Side-chain requirements for a minibinder against a Bacillaceae S1 domain

A site that mixes exposed hydrophobic side chains with charged ones poses a chemical problem: a binder must cover the nonpolar surface without stripping water from polar groups that it cannot pair. The target here, an S1 RNA-binding domain-containing protein from Bacillaceae, presented such a site across its strands and loops. All structures and binding outcomes described below came from computation, not experiment.

Target sequence: DVVEGTVQRLTDFGAFANVGGVDGLVHISRISHERVEQPSEVLEQAQKVKVKVISVDADKQRISLSIKAAQPGPWENVAGEIKVG

Starting minibinder, 65 residues: MSVEEIRRAARRMLAEFEGRGDLSVANLKMIRFLRKFLEFIEEYPQWADMVFENVRERARRVRNQ

Predicted structure:
Amino acid sequence: DVVEGTVQRLTDFGAFANVGGVDGLVHISRISHERVEQPSEVLEQAQKVKVKVISVDADKQRISLSIKAAQPGPWENVAGEIKVG
Amino acid sequence: MSVEEIRRAARRMLAEFEGRGDLSVANLKMIRFLRKFLEFIEEYPQWADMVFENVRERARRVRNQ
Repeated sequence: DVVEGTVQRLTDFGAFANVGGVDGLVHISRISHERVEQPSEVLEQAQKVKVKVISVDADKQRISLSIKAAQPGPWENVAGEIKVG
Repeated sequence: MSVEEIRRAARRMLAEFEGRGDLSVANLKMIRFLRKFLEFIEEYPQWADMVFENVRERARRVRNQ
């Protein structure tokens, strides 16, 4: 569920990103592994970001996104953590 | 919660923090945060419930300091 979105607006509560023509919100707590007070500390408008879809509400055509969850952990380059497909 | 219930709850929280007469940085930031939230839900009412729980939790932490 990792997809690419484009940041459209930054707010104190998170960043709105368009994913495939659908608006999604990246909650402020899901932007970075580090705490940020404002999304503009690490994001800017029109930035392309990889996001994971956390939940979908088709009735309201909204999705909840996470940038943090779409990133490998800080130790992901430790290939010894075997991924069995 | 509906957006109207959330708006009413946020306005009550704002009045609470404004009424404390507390000029601490934490209290003033909370007031600003709540005012921004009220603006946010007017522009994005369908997103209010998704964001509101974190607003309540932040208010709870400031209240308990």

In the starting model, the binder's Phe33, Lys36, Phe37 and Phe40 in helix 2, with Val51 and Val55 in helix 3, surrounded the target's loop residue Phe13. Binder Trp47 lay across the neighbouring strands, and salt bridges joined binder Arg32, Glu43 and Asp49 to target Asp12, Arg9 and Arg62, respectively. Each design was made by mutating the best binder so far, termed the reference, and was compared with it.

1. The binder bearing F37Y was predicted to hold the target about as well as the reference. Tyrosine at this helix 2 position met target Phe13 as phenylalanine had, although binder Trp47 lost touch with target Ile63. The retained ring presumably preserved the packing, and the hydroxyl brought no evident benefit. The starting binder remained the reference.

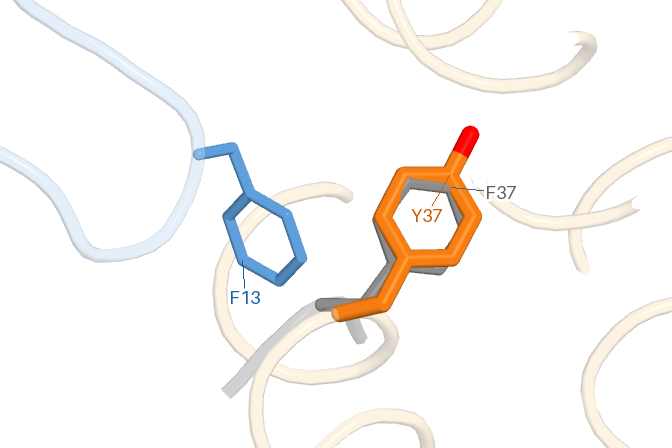
F37Y beside target Phe13, with the old side chain in gray, the new one in orange and target residues in blue. In every panel, a dashed line is a polar contact in that particular model; a bond that most other predictions lack is treated as absent in the text.

2. With Y44M+W47M, predicted binding deteriorated. In the loop between helices 2 and 3, binder Tyr44 had hydrogen-bonded to target Arg9 and rested against Phe16, while binder Trp47 had covered target Phe16, Asp23, Gly24, Leu25, Arg62 and Ile63. The variant could not be placed reliably on the target. Flexible methionines may have been poor substitutes for broad, rigid rings, but their separate effects were unknown. Neither was kept.

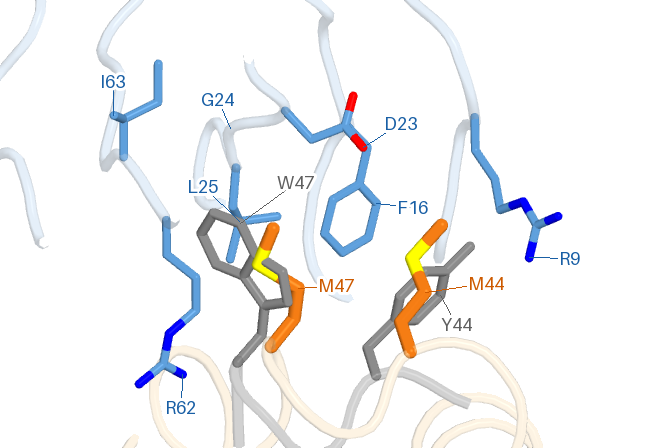
Y44M+W47M with target Arg9, Phe16, Asp23, Gly24, Leu25, Arg62 and Ile63.

3. The R32N+K36R pair was computed to be roughly affinity-neutral. Asn32 gave up the salt bridge from helix 2 to target Asp12, but the binder's new Arg36, one turn along, formed its own while still touching target Phe13. The Trp47 contact with target Ile63 again lapsed. The charge pairing seemed simply to have moved, and the reference was unchanged.

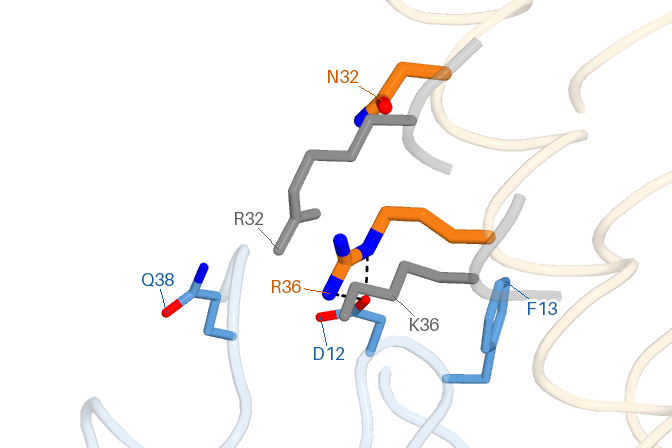
R32N+K36R with target Asp12, Phe13 and Gln38.

4. The K36L+E43A variant was predicted to bind far worse. Both mutations removed a charge from helix 2, where Lys36 had lain against target Phe13 and Glu43 had paired with target Arg9. No dependable model of the complex emerged, so new contacts could not be described, nor the loss assigned to either mutation. The pair was discarded.

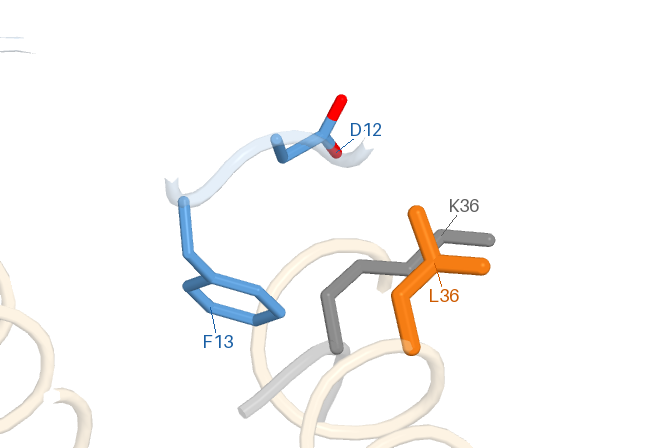
K36L with target Asp12 and Phe13.

5. When F40Y was modelled, it appeared to impair binding severely. Binder Phe40 had occupied a central position against target Thr11, Phe13 and Phe16, and the variant's placement on the target was uncertain. The only chemical difference was a hydroxyl, which may have been crowded or deprived of water in this largely nonpolar setting. Phe40 was retained.

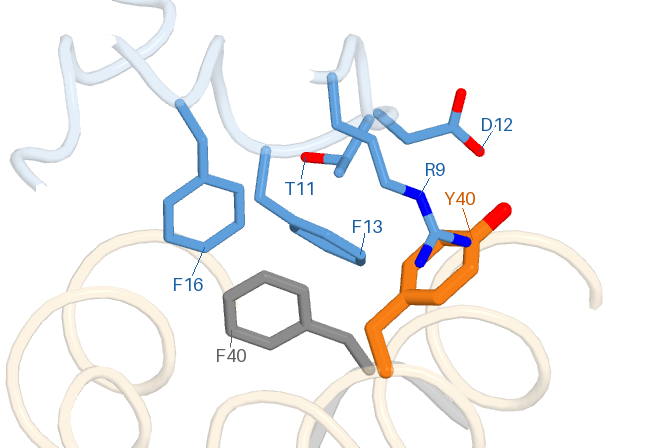
F40Y laid onto the reference pose, with target Arg9, Thr11, Asp12, Phe13 and Phe16.

6. The binder bearing W47F+V55H was expected to hold the target less well than the reference. Phenylalanine offered a smaller ring with no hydrogen-bond donor where Trp47 had spanned the target's strands, and histidine introduced polarity where Val55 had touched target Phe13. Either helix 3 mutation could have been responsible, and no trustworthy pose was available to distinguish them. Neither was carried forward.

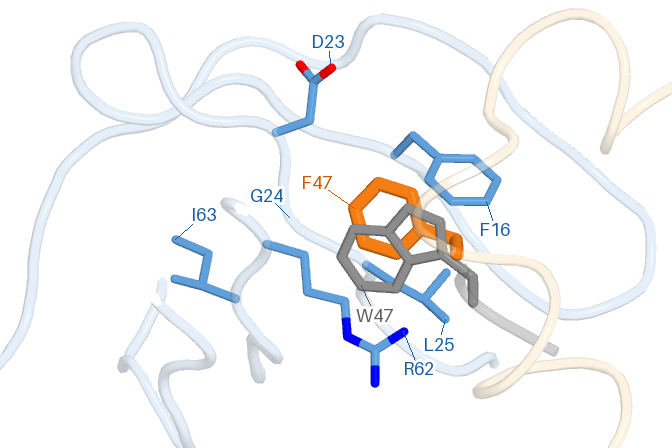
W47F with target Phe16, Asp23, Gly24, Leu25, Arg62 and Ile63.

7. With W47Y, predicted binding improved. Tyrosine no longer reached target Asp23 and Gly24, but it stayed against Phe16, Leu25 and Arg62 and made a hydrogen bond to the backbone of Ile63. Nearby, binder Met50 exchanged its contact with target Arg62 for one with His27. An aromatic ring anchored by a hydrogen bond apparently suited these strands better than the broader indole, an advantage that the earlier methionine and phenylalanine could not have offered. This design became the reference.

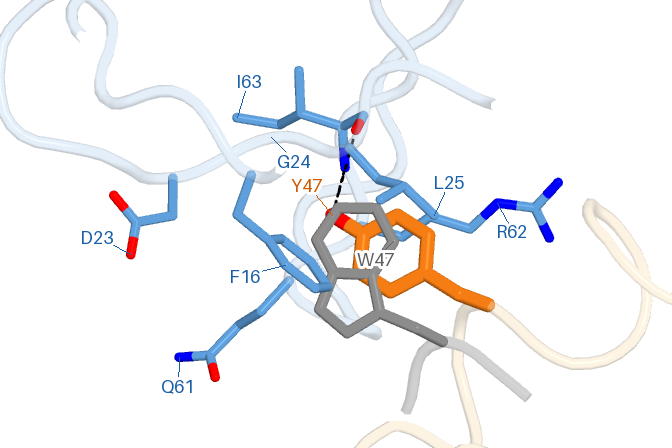
W47Y with target Phe16, Asp23, Gly24, Leu25, Gln61, Arg62 and Ile63.

8. The F37M mutation was computed to be affinity-reducing. Methionine still touched target Phe13, so the contacts alone did not explain the decline. Since tyrosine had been tolerated here, the position probably favoured a flat aromatic ring over a flexible chain. Phe37 stayed in the binder.

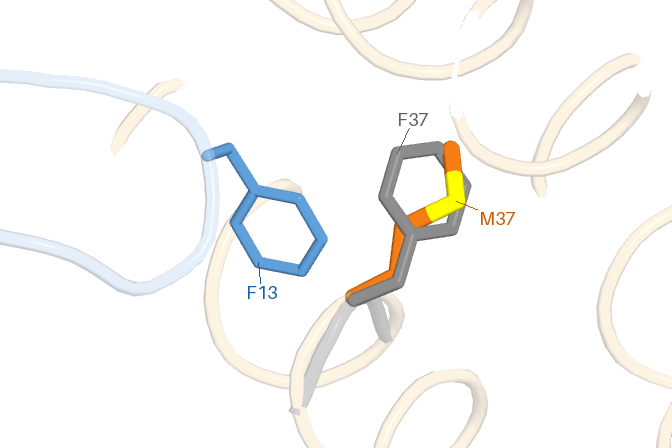
F37M beside target Phe13.

9. The F33Y+M50E variant was predicted to bind better. Binder Tyr33 preserved the contact with target Phe13. In helix 3, Met50 had rested against target Leu25, His27 and Ser64, whereas Glu50 formed a salt bridge with Arg30 and a hydrogen bond to Ser64. A carboxylate plausibly complemented this polar part of the site, although its contribution was not separated from that of Tyr33. Both mutations entered the reference.

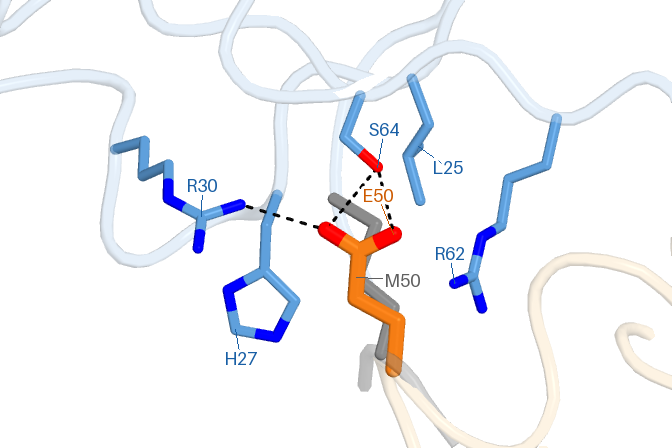
M50E with target Leu25, His27, Arg30, Arg62 and Ser64.

10. When E18I+Y44N was modelled, it appeared to weaken binding. Position 18, in binder helix 1, made no persistent contact with the target as either residue. Asn44 kept both the hydrogen bond to target Arg9 and the contact with Phe16. Elsewhere, however, binder Glu43 lost its salt bridge to target Arg9, and binder Asp49 lost those to target Lys60 and Arg62. These losses may have contributed, but could not be traced to one mutation. The pair was not adopted.

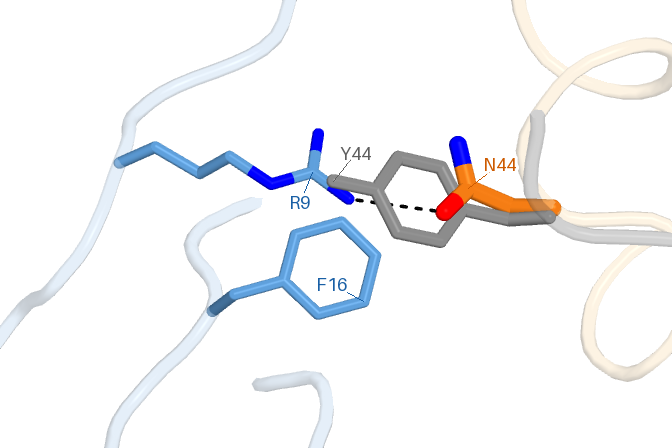
Y44N with target Arg9 and Phe16.

11. The binder bearing Y44L+N54P was predicted to hold the target far less well than the reference. Leu44 still met target Phe16 but could not hydrogen-bond to Arg9. Pro54 touched target His27, as asparagine had, yet proline lacks a backbone amide hydrogen and may have distorted helix 3. Binder Phe40 also parted from target Thr11, and binder Asp49 from target Lys60. Either mutation might have caused the decline, and both were dropped.

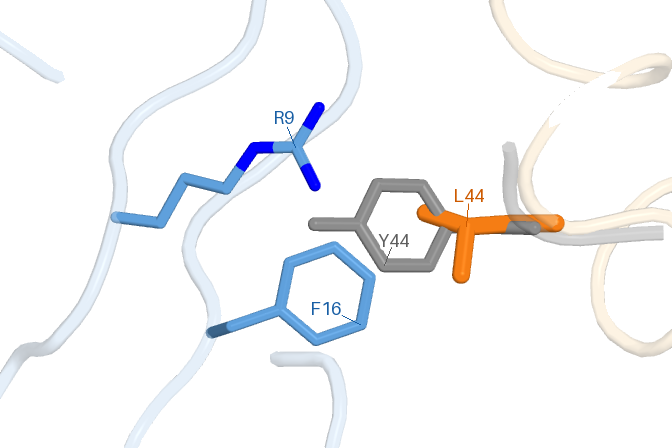
Y44L with target Arg9 and Phe16.

12. With Y44N+N54G, predicted binding improved. Asn44 again preserved the interactions with target Arg9 and Phe16, while Gly54 gave up the contact with target His27. The salt bridges from binder Glu43 to target Arg9 and binder Asp49 to target Lys60 disappeared, so the contacts offered no clear reason for the gain. Because Y44N had also been present in design 10, the opposite outcomes pointed to the accompanying mutations, E18I there and N54G here. Removing a side chain may have let helix 3 settle more favourably. This design became the reference.

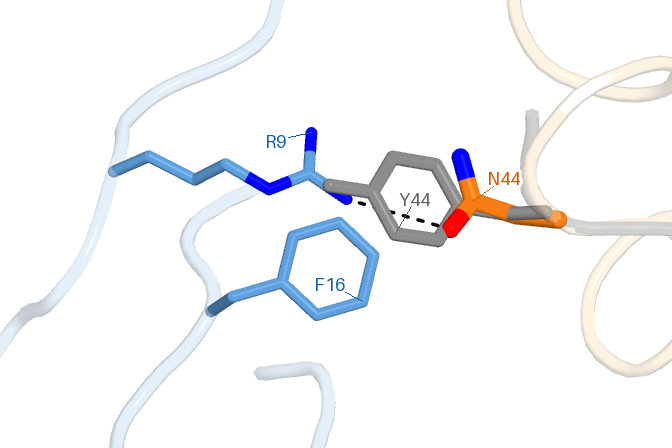
Y44N with target Arg9 and Phe16.

13. The K36L+E50Q pair was computed to be strongly affinity-reducing. Leu36 maintained contact with target Phe13. Gln50 kept the hydrogen bond to target Ser64 but, being neutral, lost the salt bridge to Arg30. A bridge present in the reference between binder Arg58 and target Glu37 also vanished. The result was consistent with a need for negative charge at position 50, but K36L had also featured in the large decline of design 4 and could have been responsible. Neither mutation was kept.

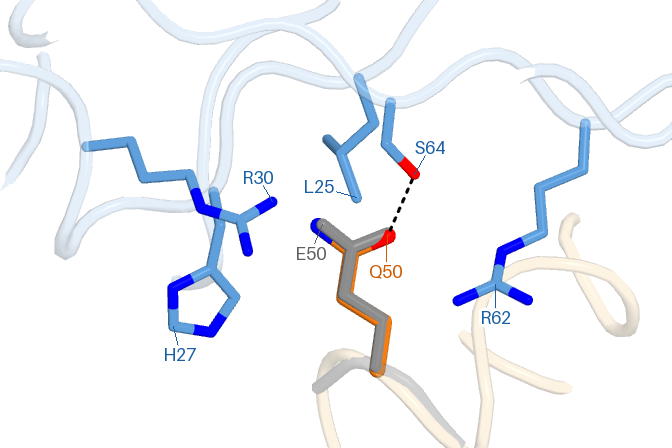
E50Q with target Leu25, His27, Arg30, Arg62 and Ser64.

14. The F40Y variant, now made in the newer reference, was predicted to bind far worse. This time the model showed tyrosine against target Thr11, Phe13 and Phe16, the same neighbours as phenylalanine, while binder Arg58 lost its bridge to target Glu37. The hydroxyl gained no hydrogen bond to the target. A large penalty in two backgrounds supported the inference that this position accommodated a polar ring tip poorly. Phe40 was again retained.

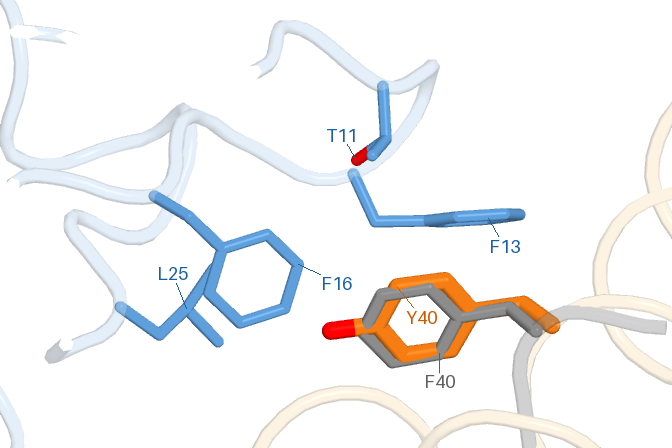
F40Y with target Thr11, Phe13, Phe16 and Leu25.

15. When F37Y+V51Q was modelled, it appeared to impair binding greatly. Both new residues still touched target Phe13, and Gln51 even added a hydrogen bond to target His27, although the bridge from binder Arg58 to target Glu37 was absent. F37Y alone had been neutral in an earlier background, making V51Q the likelier cause. A longer, polar side chain may have disrupted the nonpolar enclosure of Phe13 by more than a hydrogen bond could repay. The reference stood.

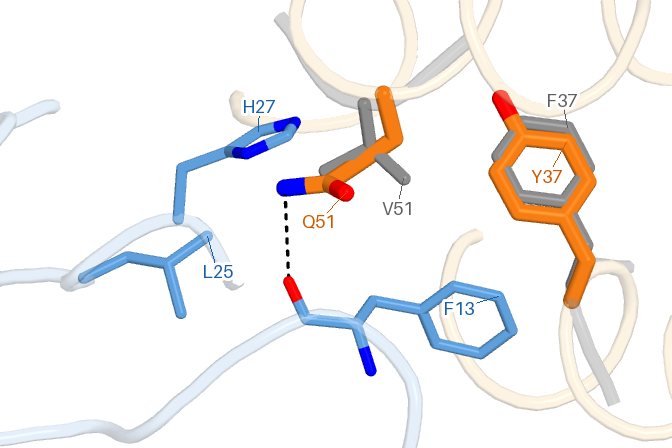
F37Y+V51Q with target Phe13, Leu25 and His27.

16. The binder bearing R32N was expected to hold the target about as well as the reference. By this stage Arg32 had no lasting target contact, and asparagine made none either. Binder Tyr33 gained a contact with target Asp12, and binder Lys36 a salt bridge to it. The bridge from binder Arg58 to target Glu37 was lost here too, suggesting that its absence alone did not account for the declines in designs 13 to 15. The mutation was not carried forward.

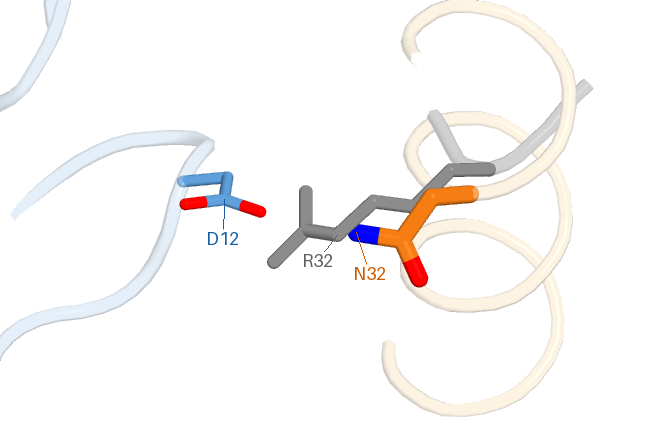
R32N near target Asp12.

The best binder overall was design 12, carrying F33Y+Y44N+W47Y+M50E+N54G. It had a confidently modelled interface and was predicted to bind far better than the starting design.

Final sequence: MSVEEIRRAARRMLAEFEGRGDLSVANLKMIRYLRKFLEFIEENPQYADEVFEGVRERARRVRNQ

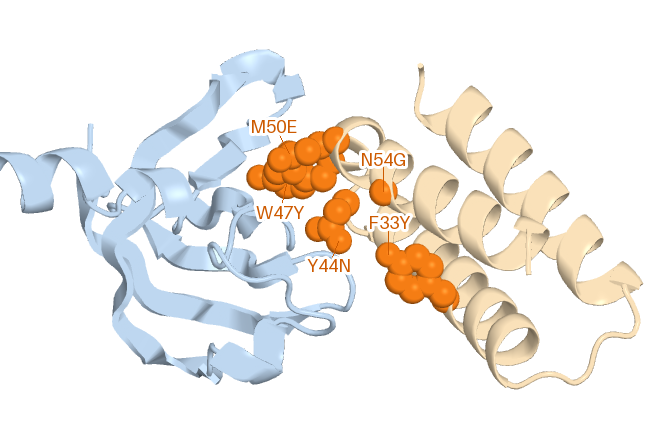
The final complex, with the target in pale blue, the binder in pale orange and side chains that differ from the start as orange spheres.

Taken together, the predictions favoured an aromatic and aliphatic enclosure of target Phe13, built from binder Tyr33, Phe37, Phe40, Val51 and Val55 together with the chain of Lys36. Position 40 called for phenylalanine over tyrosine, and position 37 for an aromatic ring over methionine. Against the target's strands, the preferred residue was Tyr47, which combined packing with a hydrogen bond to the backbone of target Ile63. With less certainty, because the mutations were made in pairs, the predictions favoured a polar residue at binder position 44 to engage target Arg9, glutamate at 50 to meet target Arg30 and Ser64, and glycine at 54. Binder position 32 appeared permissive, while the closeness of binder Arg61 to the like-charged target Arg35 remained an untested liability. The clearest change to avoid was a hydroxyl on the ring at position 40. Leucine at 36, proline at 54 and polar residues at 51 or 55 also occurred only in designs predicted to bind worse, though none was examined alone.